The starting design is a 70-residue minibinder directed at a STAS domain-containing protein.

Target sequence: MKELMTLGHARLCAEGSTLRITGRVGFEGAATMAEAGCDWLRSRSRGEAIVLDLEGVEEVSSAALSMMLEWQRALRHAGLVLSEVRLSSVLAQLTSLSGLEALVAPTPS

Starting binder sequence: MTKKEKNLKKIKELKKAVKELKESGGDPELKKAVLLSFIKFGQVVVRAGDPEVLRKADEADDELVKILMQ

All structures and binding effects here come from computation, not measurement.

The binder meets the target with its second and third helices. Helix 2 lays L35, L36 and I39 against a leucine-rich patch (target L65, L94, L97 and L100), while its R47 forms a salt bridge with target E70. Binder V45, L54, A57, D58 and D61 gather around target F27, and the two aspartates also hydrogen-bond to the target.

## D61L

The substitution is D to L at position 61, in helix 3, where the aspartate touches target F27 and hydrogen-bonds to target S62. In summary, the prediction is a large setback. No reliable bound pose emerges, so there are no new contacts to inspect. Possibly the site needs a small polar group, which leucine lacks.

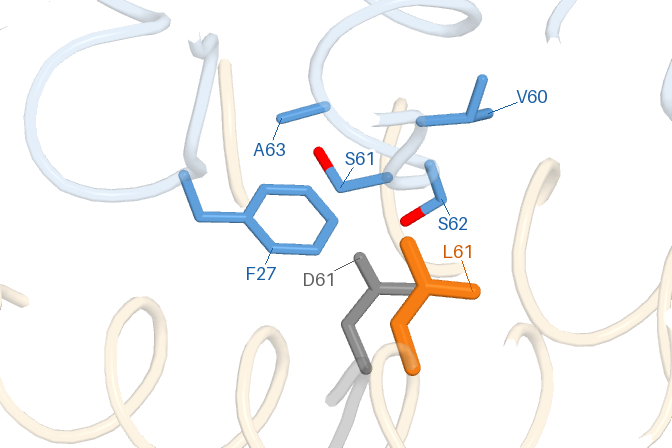
D61L near target F27, S61 and S62, with the old side chain gray, the new one orange and target residues blue. Each close-up shows one of several predicted models, with close polar atoms joined by dashes; the discussion ignores those that don't recur across predictions.

## L35F

L to F at position 35 enlarges a helix 2 residue resting on target L94, L97 and S98. The predicted consequence is preserved binding, and leucine stays. Phenylalanine trades target L97 for L65 and L100, suggesting that this greasy patch accepts either shape.

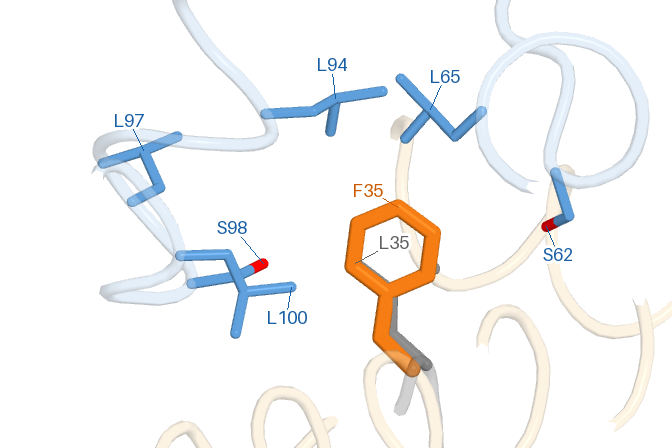
L35F beside target L65, L94, L97, S98 and L100.

## V65M

V to M at position 65 replaces a helix 3 valine that touches only target V60. The variant gains predicted affinity and becomes the best design so far. Methionine keeps that contact and adds target S61 and L94, probably because its long, flexible chain reaches surface that valine cannot.

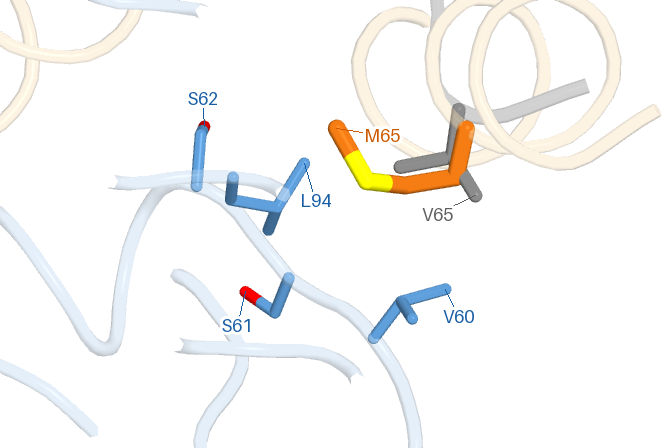
V65M with target V60, S61 and L94.

## V46I

V to I at position 46 extends a helix 2 side chain lying against target A30 and A31. This seems to help modelled binding and is carried forward. Isoleucine additionally meets target F27, S66 and M67, so its extra carbon likely fills spare room between the target's helices.

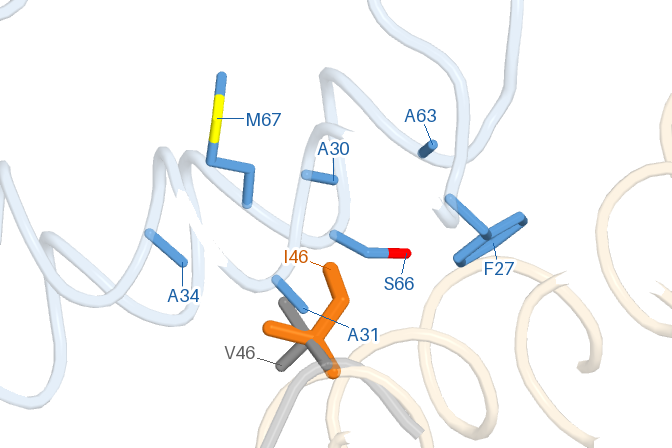
V46I among target F27, A30, A31, S66 and M67.

## D58Y

D to Y at position 58 replaces a helix 3 aspartate that touches target G26 and F27 and hydrogen-bonds to the backbone of target F27 and E28. In this binder, it is a large setback for predicted binding. Tyrosine stays against G26 and F27 but loses the hydrogen bonds, which apparently matter more than relieving charge repulsion with E28.

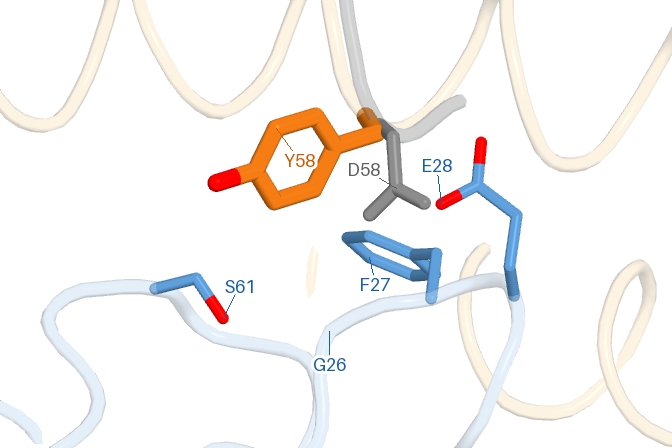
D58Y beside target G26, F27 and E28.

## V45I

V to I at position 45 enlarges a helix 2 neighbour of target F27. The variant is expected to bind about as strongly as the best design so far, which keeps valine. Isoleucine still reaches only F27, so the added carbon seems to find little new surface.

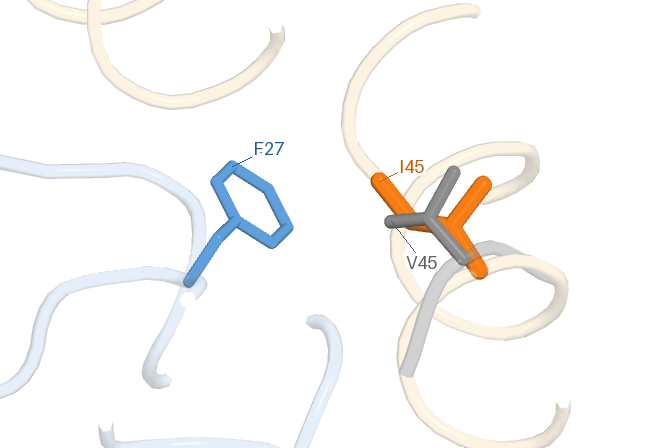
V45I next to target F27.

## A48V

A to V at position 48 alters a helix 2 residue with no persistent target contact. The prediction amounts to a neutral change, and alanine stays. Valine does not engage the target either, which probably explains the result.

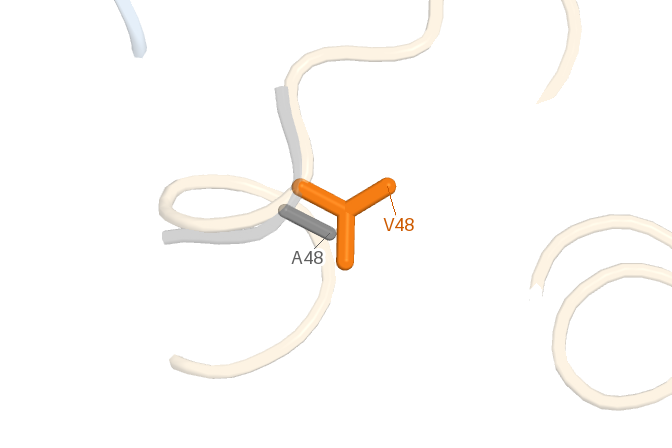
A48V, with no target residue near enough to show.

## Q43P

Q to P at position 43 replaces a helix 2 glutamine that lies along target S66, L69 and E70 and hydrogen-bonds to E70. The computed consequence is weakened binding. Proline keeps S66 and L69 but loses E70, and binder V45 slips off target F27. Lacking a backbone NH, proline may distort the helix.

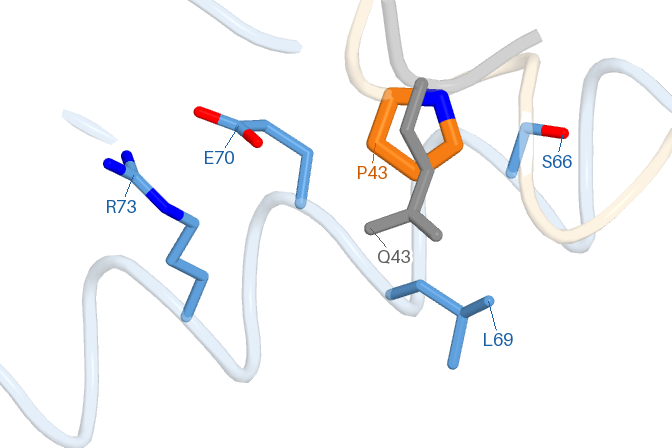
Q43P facing target S66, L69 and E70.

## L36W

L to W at position 36 puts a large ring in helix 2, where leucine touches target L100. The variant keeps its predicted affinity and is not adopted. Tryptophan also reaches target L103, but binder L35 and I39 swap some partners, so the packing may be rearranged more than improved.

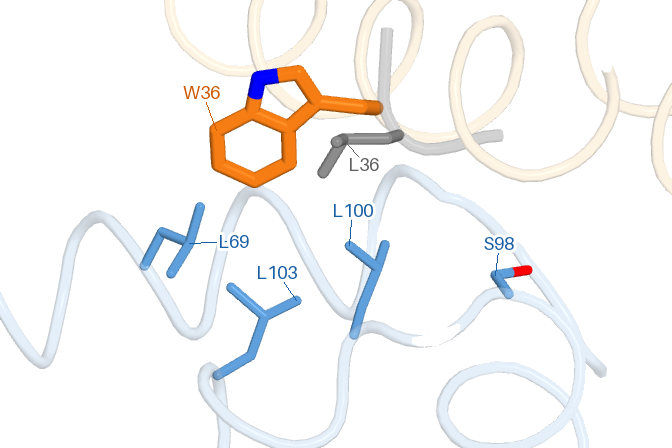
L36W near target L100 and L103.

## R47K

R to K at position 47 exchanges the helix 2 residue that pairs with target E70, close to the positively charged target R73. This seems not to matter for modelled binding, and arginine stays. Lysine keeps the salt bridge, suggesting that either positive side chain serves.

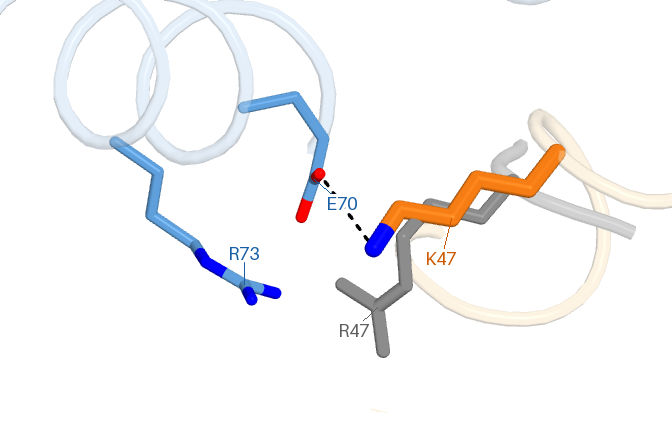
R47K with target E70 and R73.

## F38R

F to R at position 38 replaces a helix 2 ring that only grazes target F27, S62 and S66. Introduced here, it is a major setback for predicted binding. Arginine contacts target F27, while binder V45 loses its hold on that ring. The contacts hardly explain so large an effect; a charge in hydrophobic surroundings may upset the binder's own packing.

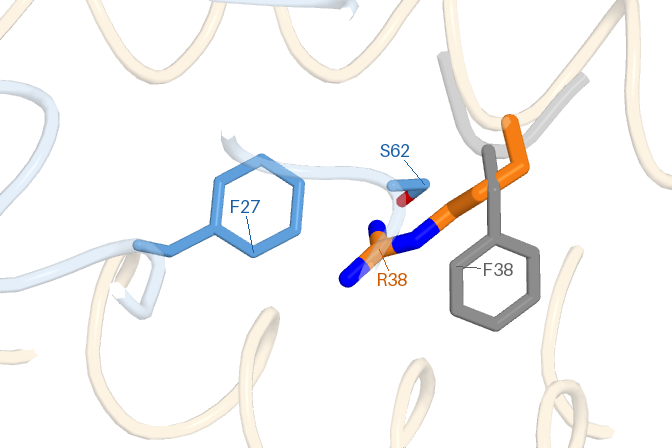
F38R near target F27 and S62.

## L54V

L to V at position 54 shortens a helix 3 residue touching target F27, E28 and A31. The variant is predicted to bind less strongly than the best design so far. Valine no longer reaches A31, and binder D58 loses contact with target G26, so leucine's length appears useful.

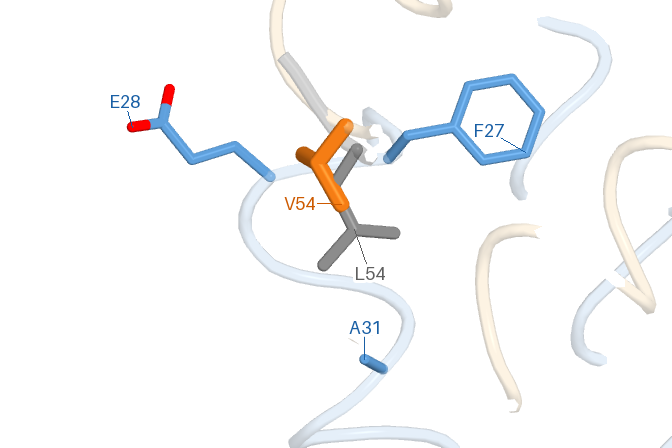
L54V beside target F27, E28 and A31.

## Q43M

Q to M at position 43 removes the amide that hydrogen-bonds to target E70, on a side chain also touching target S66 and L69. Overall, the computed change is neutral, and glutamine stays. Methionine covers the same residues without the hydrogen bond. That bond thus looks dispensable, and proline's cost more likely reflects lost packing or helix strain.

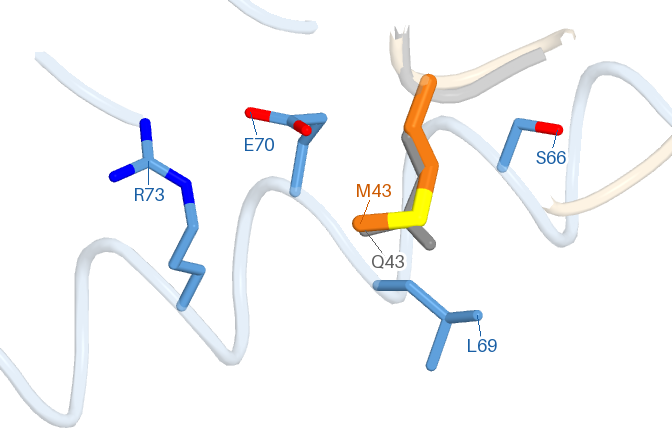
Q43M facing target S66, L69 and E70.

## D61H

D to H at position 61 replaces an aspartate that now touches target F27, S61 and S62, hydrogen-bonding to both the backbone and side chain of S62. Weakened binding is the predicted result. Histidine keeps those bonds but loses S61, and binder M65 loses target S61 and L94. The ring may crowd its neighbour.

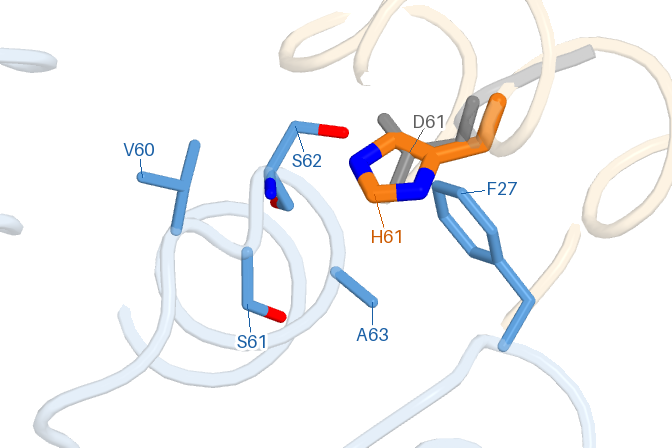
D61H with target F27, S61 and S62.

## D61K

D to K at position 61 reverses the charge of the same aspartate, the hydrogen-bond partner of target S62. The variant loses predicted affinity. Lysine touches only target F27 and makes no bond to S62. That serine begins a helix, where exposed backbone NH groups probably favor a short, negative side chain.

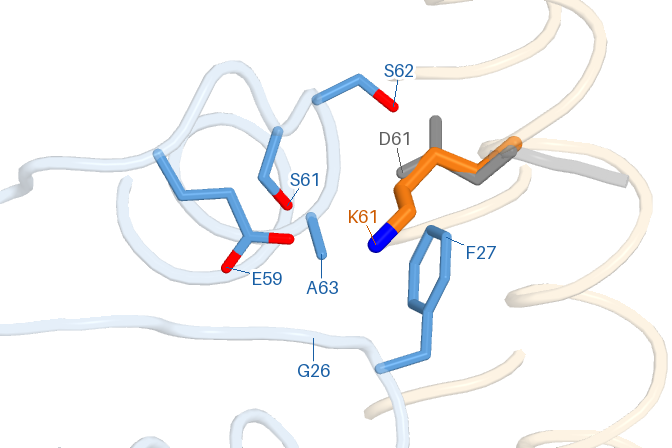
D61K near target F27, E59, S61 and S62.

## D61Y

D to Y at position 61 places a bulky aromatic where aspartate meets target F27, S61 and S62. This seems to hurt modelled binding severely. Tyrosine touches the same residues and hydrogen-bonds to the backbone of target V60, S61 and S62, yet binder M65 loses target S61 and L94. Hydrogen bonds alone apparently cannot replace aspartate's size and charge.

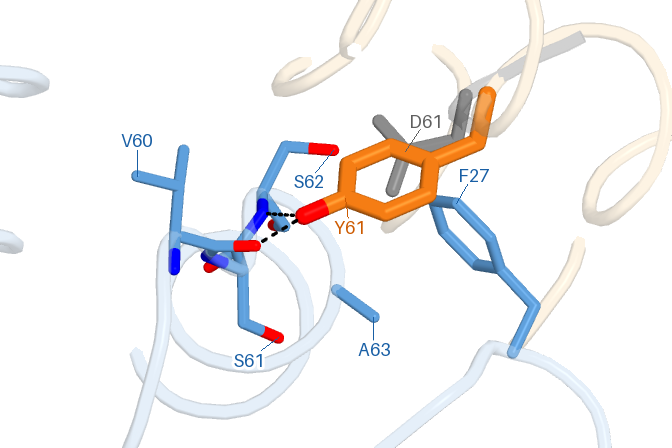
D61Y among target F27, V60, S61 and S62.

## A57M

A to M at position 57 lengthens a helix 3 residue in contact with target F27. In this binder, it is an improvement for predicted binding and is carried forward. Methionine still touches only F27, while binder Q43 leaves target S66 and bonds to the backbone of target L69. That shift also occurs in poorer variants, so fuller coverage of the ring is the likelier reason.

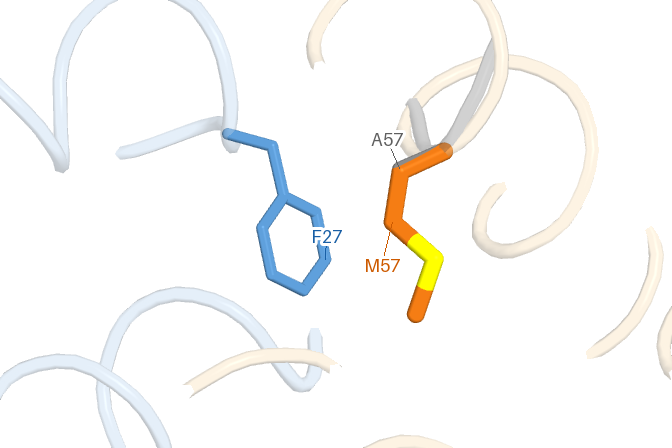
A57M next to target F27.

## K32E

K to E at position 32 reverses the charge of a helix 2 residue leaning on target S98. The variant is expected to bind about as strongly as the best design so far, and lysine stays. Glutamate keeps the same contact, suggesting that charge matters little at this edge.

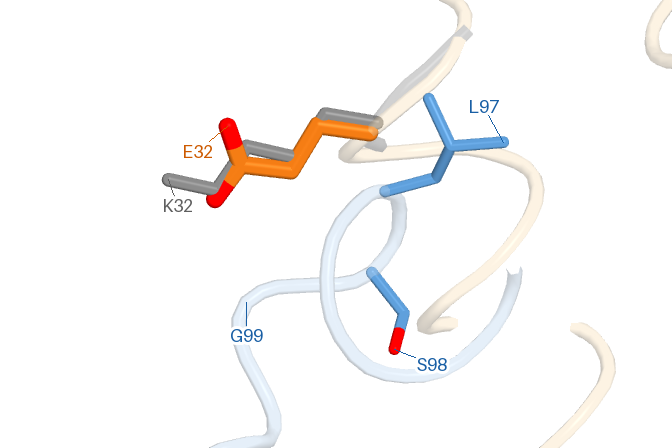
K32E beside target L97, S98 and G99.

## The final design and what the target favors

The best design overall carries V65M, V46I and A57M. Its predicted binding is far better than that of the starting design, and its interface is modelled with confidence.

Final binder sequence: MTKKEKNLKKIKELKKAVKELKESGGDPELKKAVLLSFIKFGQVVIRAGDPEVLRKMDEADDELMKILMQ

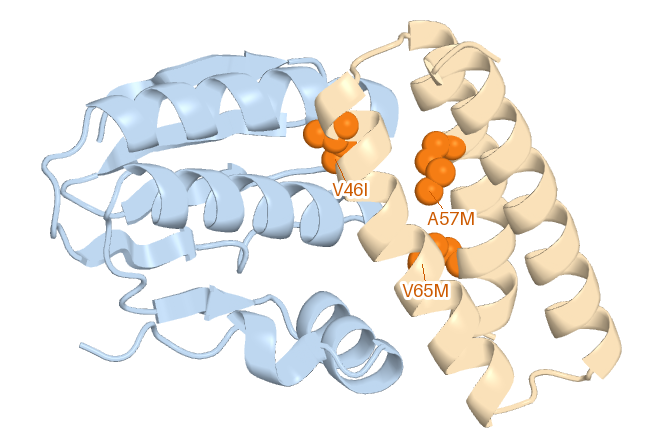
The final complex, with the target pale blue, the binder pale orange and the side chains that differ from the start as orange spheres.

The predictions favor a hydrophobic enclosure around target F27, built from binder V45, I46, L54 and M57, together with a methionine at position 65 reaching along target V60 and S61. The longer of the nonpolar side chains compared does better at positions 46, 54, 57 and 65. Extra bulk adds no clear benefit at 45, or at 35 and 36, where leucines suffice for the target's leucine patch.

They also favor aspartates at binder positions 58 and 61, hydrogen-bonding where target helices begin at F27 and S62. Other sites are more permissive: position 47 takes arginine or lysine opposite target E70, 43 takes glutamine or methionine, and 32 takes either charge. The changes predicted to cost binding, and so best avoided, are replacing either aspartate with a larger or nonpolar residue, shortening L54, placing proline at 43, and putting arginine in place of F38, however little that ring touches the target.